# Mutating a minibinder against phosphoglycolate phosphatase

The target is phosphoglycolate phosphatase from Pseudomonadota.

Target sequence: MSNKAVFFDLDGTLIDTAPDLALSLNILLKKYNQPLVPYAITRNESSNGAKGLVSTGFKKTSDKLIKNFLDIYKTNICVNSRVFPSINNLLVNLNKRNIKWGIITNKPRKFTEPLLSSLDIKIPPDIVICGDDLEKRKPHPMPIIHAMKKLNLSNNNCVYVGDALRDIQAGNSARVKTIAVKYGYIKNTDNPSNWGADIIINRPFNIFDGIKKIGFL

Starting binder sequence: MPRFPDLDPNDPDFREMLEQFRARAAVFLAADRDDNPDGPLSPDIIEELAEIALGLYKSYRRRKARRRA

Modelled complex:
Amino acid sequence: MSNKAVFFDLDGTLIDTAPDLALSLNILLKKYNQPLVPYAITRNESSNGAKGLVSTGFKKTSDKLIKNFLDIYKTNICVNSRVFPSINNLLVNLNKRNIKWGIITNKPRKFTEPLLSSLDIKIPPDIVICGDDLEKRKPHPMPIIHAMKKLNLSNNNCVYVGDALRDIQAGNSARVKTIAVKYGYIKNTDNPSNWGADIIINRPFNIFDGIKKIGFL
Amino acid sequence: MPRFPDLDPNDPDFREMLEQFRARAAVFLAADRDDNPDGPLSPDIIEELAEIALGLYKSYRRRKARRRA
């Protein structure tokens, strides 16, 4: 039995979290009598942290606005967030093949835990590493290397799947195979073809075939 | 046959569910058009759209149940 794992980013890869980030930003904007931000804009900024999101709707950001945003998001953690389609079927297929899976996210643990508790994830992850768990986070390879050590894996037996340049950089630096997902939260000024991933896929449905195509299965 | 609850097209919660579906579906439809510019919708995209709709419907039902309680 080979010891293999697939690691995933959370936001924009496994979980469609942008609707609640956009909801939270629009609540903040209303509180300050500011124009609402169109969903398409907020969606594409959803992997870039609270400062990036607040900056889409306010001329100047501040620590107070960022804190207010995060307080609102904490109380709206899973109003409209959903597991992306096909993801639960993917996780079941990995489980049937005795392939471990884990989450490696820059999202802080205080948001990650209640989000995951609120979702219908059919197969629990073998490991969850949050943005504040280690000294370094993506694009540094430390979270991926830590996960491999915890699960007793070599880099040849791991794949990393993500929707941002930092995911592909972290995976490449850890010398694991990488899959970039185009359906995620990607800025209009960014091109996943330039990130150096081993495979690019368009929809969550295609992730399992992407894993097969890179020779992992 | 499965039962469907009473749906009120003027219910703001129902209309929000439809707007959430439209917003999420647009992303997946655009991806299908990039892969399939001239053909009918692929069966796989239809399954993905159905999954989105069912998830949103379950969330709508939970909200309605809480408000009735």

None of these binders has been made or tested, so every structure and binding effect described here is a computed prediction.

## 1. R24E

R24E, in the binder's first helix, is predicted to be beneficial. The original arginine forms a salt bridge with target D16, rests against P19 and hydrogen-bonds to the backbone of N80. Glutamate trades these for packing and a salt bridge with target R43, although it sits near the like charge of D16.

Binder E19 and Q20 also pick up target Y39, while binder F28 loses target F84. The new contacts with R43 and Y39 plausibly outweigh the losses. This variant becomes the working design.

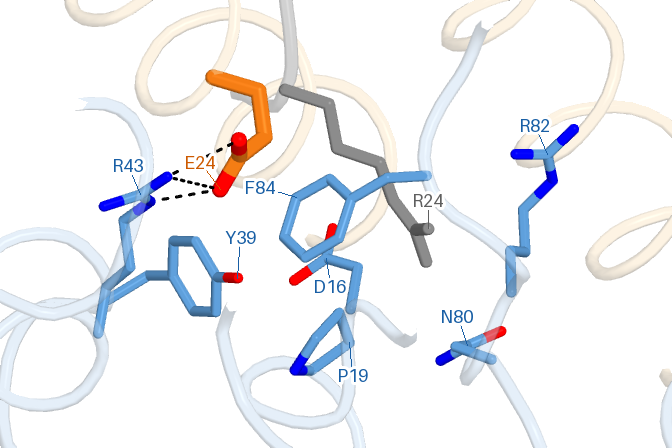
R24E, with the old side chain in gray, the new one in orange and target residues, including D16, P19, Y39, R43 and N80, in blue. Throughout, dashed lines are the polar contacts of just the one model drawn; the text counts only contacts that most of the models share.

## 2. Q20R and V27L

Together, Q20R and V27L are predicted to be neutral. At binder position 20, arginine keeps glutamine's contact with target P19 but loses Y39. At position 27, valine lies against target Y183, whereas leucine leans on R43. Binder E19 and A23 also let go of Y39, and binder E24 gains a salt bridge with target R82. These changes may cancel out, and neither mutation is kept.

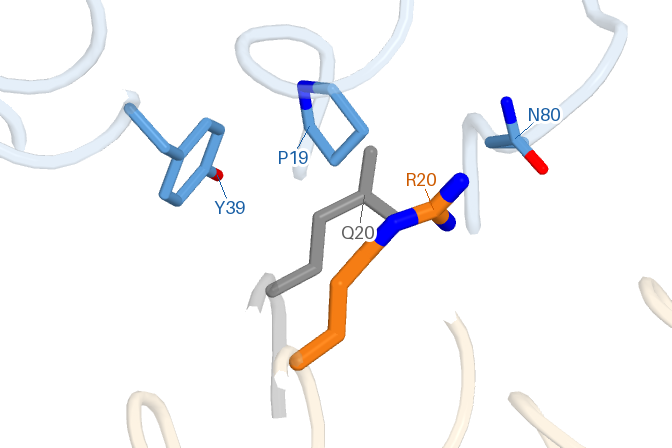
Q20R beside target P19, Y39 and N80.

## 3. A31L and D34E

The variant carrying A31L and D34E is expected to be a much stronger binder. Alanine at position 31 of the first helix touches target N202 and R203. Leucine keeps both, extends to K182 and Y183, and adds a hydrogen bond from its backbone to N202. Position 34 pairs with target K182 as either acid, and binder D32 gains a salt bridge with R203.

Fuller hydrophobic packing by leucine is a reasonable explanation, but its effect cannot be separated from that of D34E. Both mutations enter the working design.

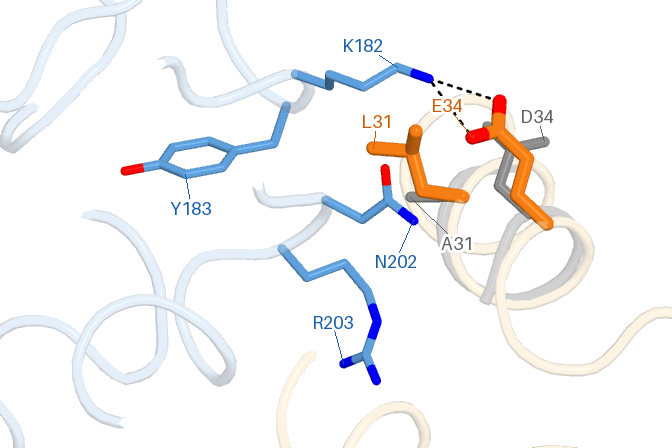
A31L and D34E with target K182, Y183, N202 and R203.

## 4. E19K

The charge reversal E19K is expected to make little difference. Binder E19 lies against target Y39 and hydrogen-bonds to its backbone, while lysine finds no lasting partner. Binder Q20 gains a hydrogen bond to Y39 and loses target P19, and binder E24 switches its salt bridge from target R43 to R82. This patch seems able to exchange one set of polar contacts for another. The working design keeps E19.

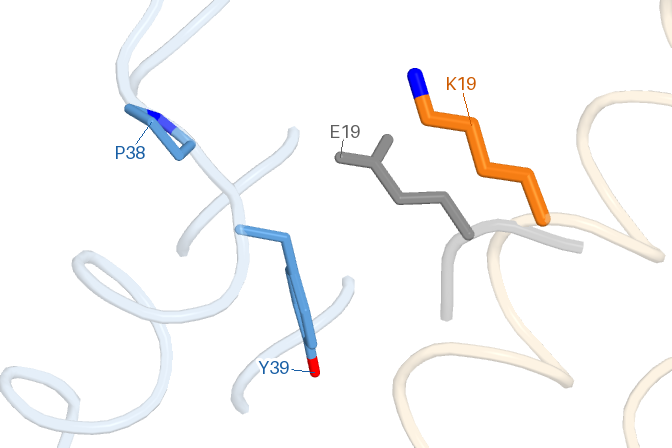
E19K next to target P38 and Y39.

## 5. L31Y and D44F

Combining L31Y with D44F is predicted to be strongly deleterious. In the working design, L31 sits among target K182, Y183, N202 and R203, while D44, on the binder's second helix, forms a salt bridge with R203 and touches target F205.

The variant cannot be placed reliably on the target, so its contacts are unknown. Tyrosine may be too bulky, or phenylalanine may be a poor substitute for an acid beside R203. Both mutations are dropped.

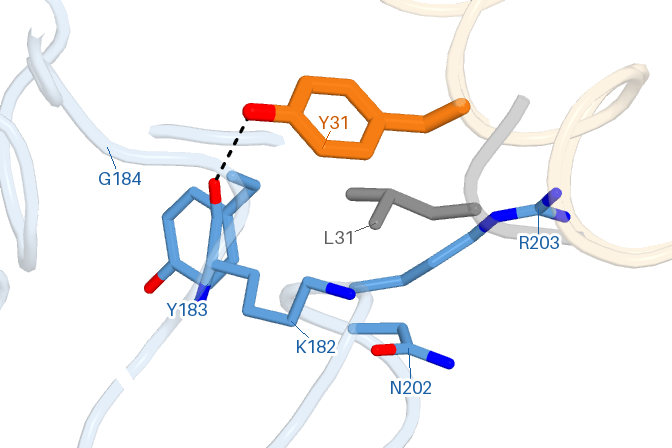
L31Y among target K182, Y183, G184, N202 and R203.

## 6. I45Q and E48R

With I45Q and E48R, both in the second helix, the design is far inferior by the score. Binder I45 normally rests on target R203. Binder E48 forms a salt bridge with that arginine, contacts target P85 and F205, and hydrogen-bonds to S86 and the F205 backbone.

No dependable binding geometry emerges for the variant. Putting a positive charge beside R203 is a likely problem, though the polar glutamine could contribute too. The working design is unchanged.

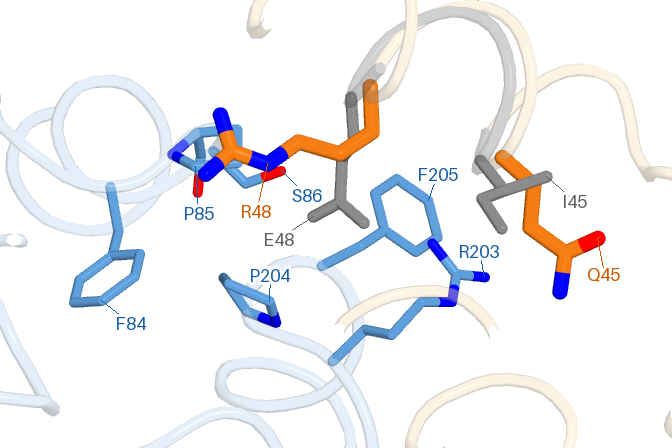
E48R and I45Q, laid onto the earlier design's pose, near target P85, S86, R203 and F205.

## 7. Q20L and L31V

Q20L paired with L31V comes out about level by the score. Leucine at binder position 20 keeps target P19 and Y39 and also reaches N80. Valine at 31 loses target Y183 but retains K182, N202 and R203, along with the backbone hydrogen bond. Extra packing at one site may offset reduced packing at the other, or both changes may simply be mild. Neither is carried forward.

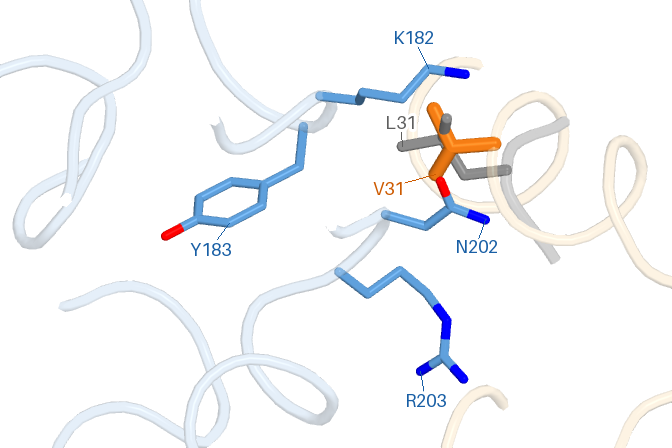
L31V against target K182, Y183, N202 and R203.

## 8. E24L and F28V

E24L and F28V together are expected to hurt badly. Leucine cannot reproduce the salt bridge between binder E24 and target R43, and it only grazes target D16, R43 and R82. The ring of binder F28 spans target P85, Y183, R203 and P204, whereas valine scarcely reaches R203.

Binder L31, D44 and E48 also lose polar links to target N202, R203 and S86, respectively. Removing a charge pair and a large ring at once appears to loosen the wider interface. The working design retains E24 and F28.

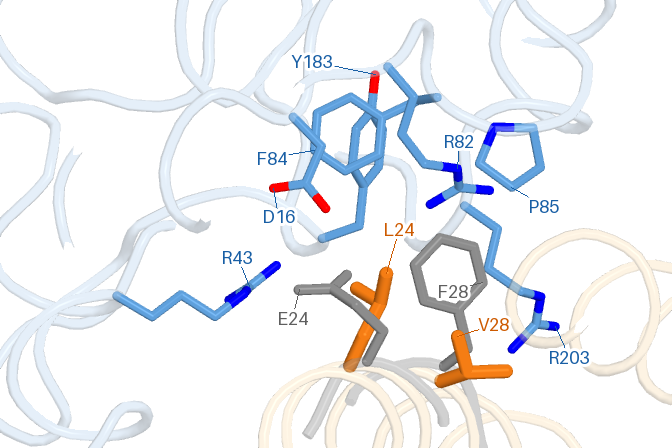
E24L and F28V with target residues including D16, R43, R82, P85, Y183 and R203.

## 9. D44V and E48S

A much weaker binder is expected from D44V with E48S. Both original acids form salt bridges with target R203 and lie against F205. Neither replacement is charged, and serine is probably too short to reproduce glutamate's hydrogen bonds. The modelled placement is too uncertain to show new contacts, but the result suggests that R203 favors acidic partners on the second helix. The pair is discarded.

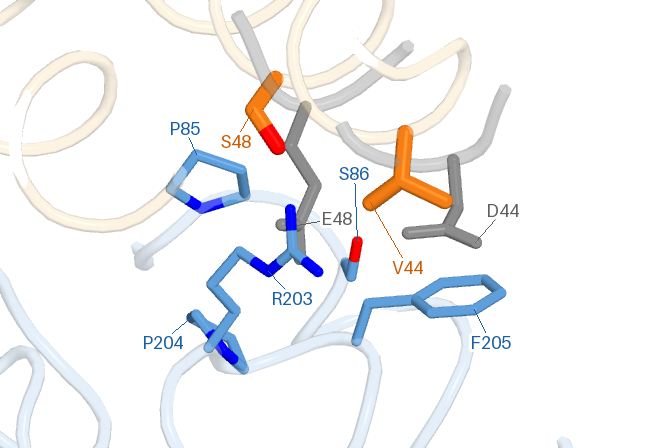
E48S and D44V near target P85, S86, R203, P204 and F205.

## 10. Q20I and I45V

The variant with Q20I and I45V is superior by the score. Isoleucine at binder position 20 holds on to target P19 and Y39 and adds N80, while valine at 45 touches target R203 just as isoleucine does. Binder E16 gains a hydrogen bond to N80, and binder A23 meets target A40.

A hydrophobic side chain should suit the proline and tyrosine rings. However, leucine reaches the same residues in variant 7 with no net gain, so that packing alone may not explain the result. Both mutations join the working design.

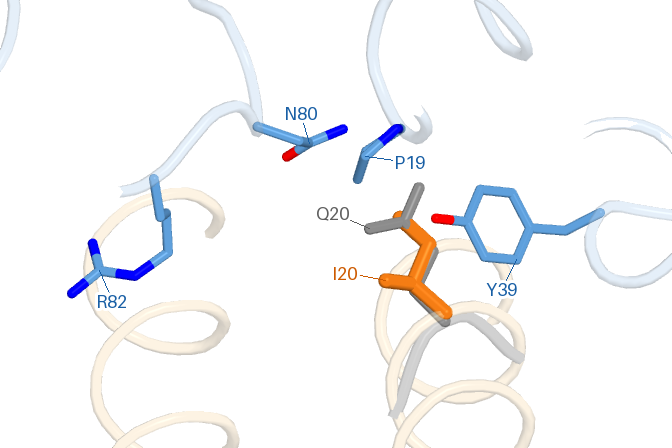
Q20I beside target P19, Y39, N80 and R82.

## 11. F28Y and D44E

The conservative pair F28Y and D44E is predicted to be neutral. Tyrosine covers the same target residues as phenylalanine: P85, Y183, R203 and P204. Glutamate at 44 stays against target F205 but loses the salt bridge to R203, suggesting that this particular bridge is dispensable while other acids engage the arginine. Binder E48 shifts its packing from F205 to R203 and loses its hydrogen bond to target S86. Neither mutation is adopted.

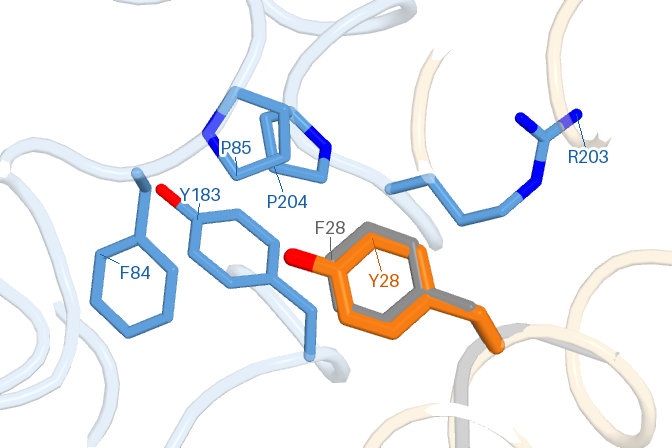
F28Y among target F84, P85, Y183, R203 and P204.

## 12. E34Y and D44R

Introducing E34Y and D44R is predicted to be highly deleterious. The mutations remove the acids that pair with target K182 and R203, respectively, and D44R brings a positive charge to a site facing R203. The variant has no trustworthy placement on the target, so lost attraction and added repulsion are only likely explanations. E34 and D44 stay in the working design.

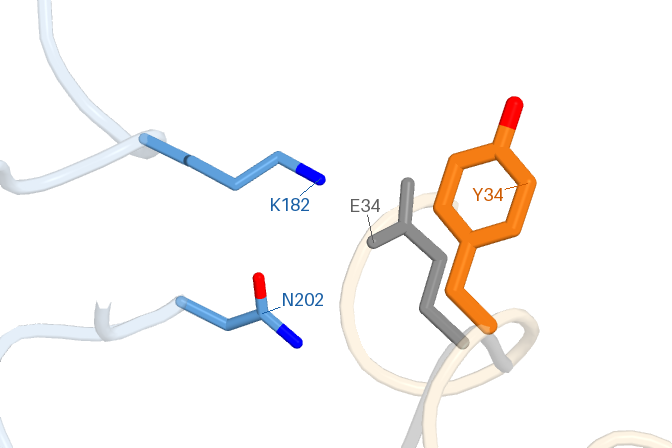
E34Y, overlaid on the earlier design's pose, with target K182 and N202.

## 13. V27Q and V45Q

By the score, V27Q with V45Q is far inferior. Binder V27 fits against target R43 and Y183, while glutamine only skims those residues and nearby K182 and G184. Glutamine at 45 still touches target R203, but binder L31 loses its packing there and binder D44 loses its salt bridge. Binder E24 gains a hydrogen bond to target Y39.

Compact hydrophobic side chains may seat the helices better than flexible polar ones, though either mutation could be responsible. Both valines remain.

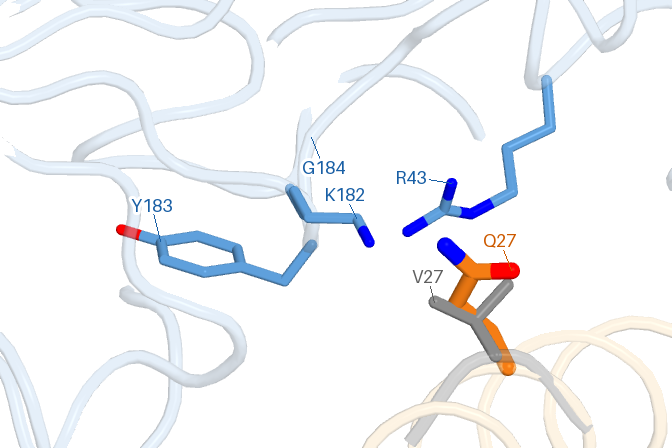
V27Q near target R43, K182, Y183 and G184.

## 14. E51D

E51D is expected neither to help nor to hurt. Either acid at this second-helix position rests against target P85, and the only contact lost is the packing of binder E48 against target F205. The extra length of glutamate seems to matter little here. The working design keeps E51.

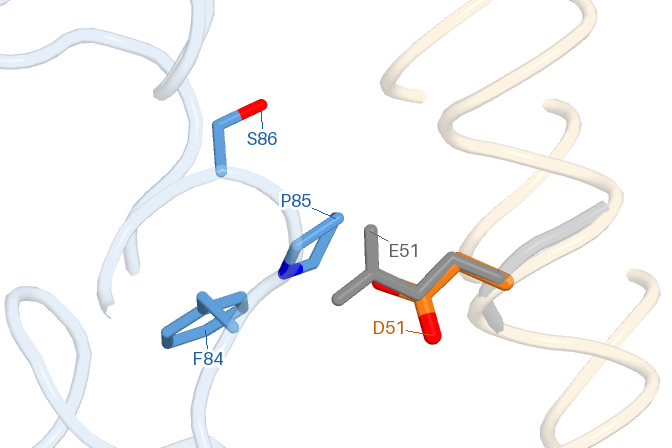
E51D alongside target F84, P85 and S86.

## 15. R63E

Reversing a charge with R63E is predicted to be neutral. Both side chains touch target V79 from late in the second helix, and a contact with nonpolar valine probably depends little on charge. Binder E16 loses its hydrogen bond to target N80 at no apparent cost. The mutation is not retained.

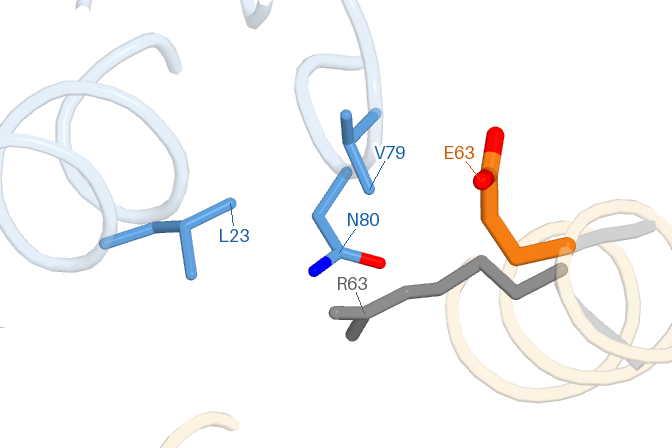
R63E with target L23, V79 and N80.

## 16. F28Y

On its own, F28Y leaves predicted binding about the same. The ring again meets target P85, Y183, R203 and P204. As in variant 11, binder E48 gains packing against R203 while losing its packing against target F205 and its hydrogen bond to S86, so that shift does not require D44E. The site appears to accept either aromatic ring, and F28 stays.

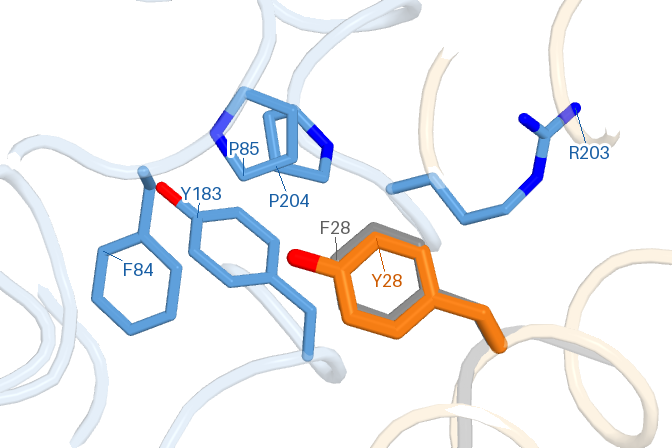
The single mutation F28Y with target F84, P85, Y183, R203 and P204.

## 17. I52L and S59V

The combination of I52L and S59V is neither superior nor inferior by the score. Binder I52 sits against target P85, whereas leucine only brushes P85 and R82. At position 59, valine turns serine's glancing contacts with target N80 and R82 into real packing.

Other contacts shuffle: binder E24 and R63 gain hydrogen bonds to target Y39 and N80, respectively, while binder A23, V27 and F28 each lose some packing. The changes seem to balance, and the working design stands.

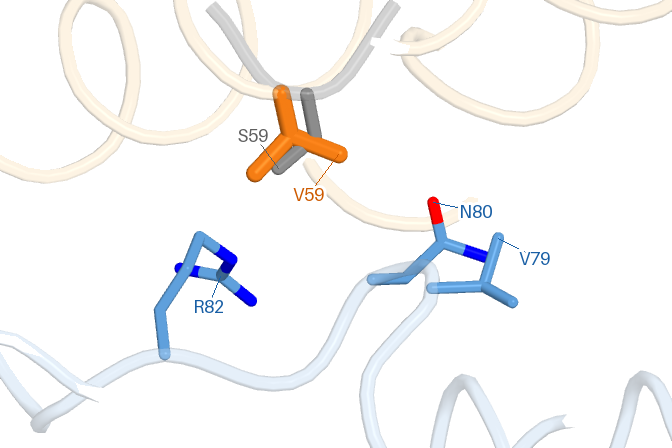
S59V beside target V79, N80 and R82.

## 18. E19R and E48A

E19R together with E48A is expected to hurt. Arginine at 19 loses glutamate's hydrogen bond to the backbone of target Y39 and hardly reaches that residue. Alanine at 48 keeps target P85 but gives up S86, R203 and F205. Binder D35 picks up a salt bridge with R203, while binder E16, F28 and L31 each lose a contact.

Because E19K is tolerated in variant 4, E48A is the likelier cause, although it is never tried alone. Neither mutation is kept.

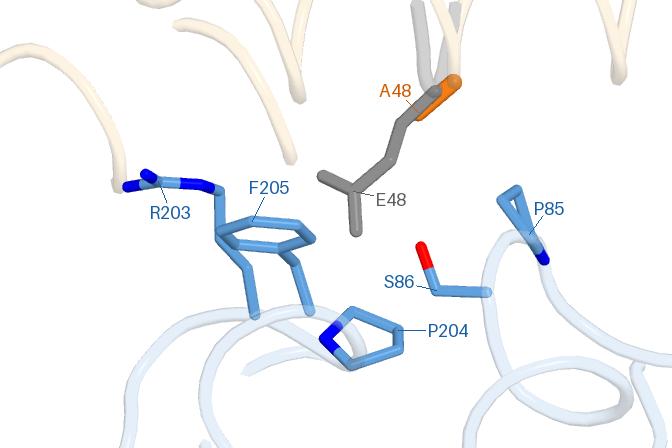
E48A near target P85, S86, R203, P204 and F205.

## The final design

The best design is variant 10, which carries Q20I, R24E, A31L, D34E and I45V. It is expected to be a much stronger binder than the starting design, and its interface is modelled with confidence.

Final sequence: MPRFPDLDPNDPDFREMLEIFRAEAAVFLALDREDNPDGPLSPDVIEELAEIALGLYKSYRRRKARRRA

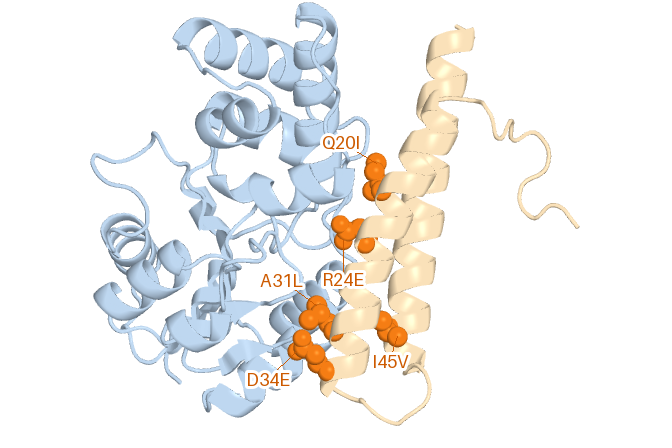
The whole final complex, with the target in pale blue, the binder in pale orange and side chains that differ from the start as orange spheres.

## What this target wants from a binder

The predictions favor acids facing the target's basic residues: binder E24 at R43, E34 at K182, and D32, D44 and E48 around R203. Binder E48 looks especially valuable because it combines a salt bridge with hydrogen bonds and packing.

They also favor hydrophobic packing among these charges. On the binder, that means an aromatic ring at 28, an aliphatic side chain such as leucine at 31, and compact nonpolar residues at 27 and 45, with isoleucine a good candidate at 20. Positions 19 and 63 tolerate charge reversal, and 51 accepts a shorter acid.

The predictions disfavor removing the acids at 44 and 48, especially by placing positive charge beside target R203. They also argue against shrinking the ring at 28, leucine at 24, tyrosine at 31 or 34, and glutamine at 27 or 45. Each of these warnings comes from paired mutations, so the contribution of any single position remains an inference.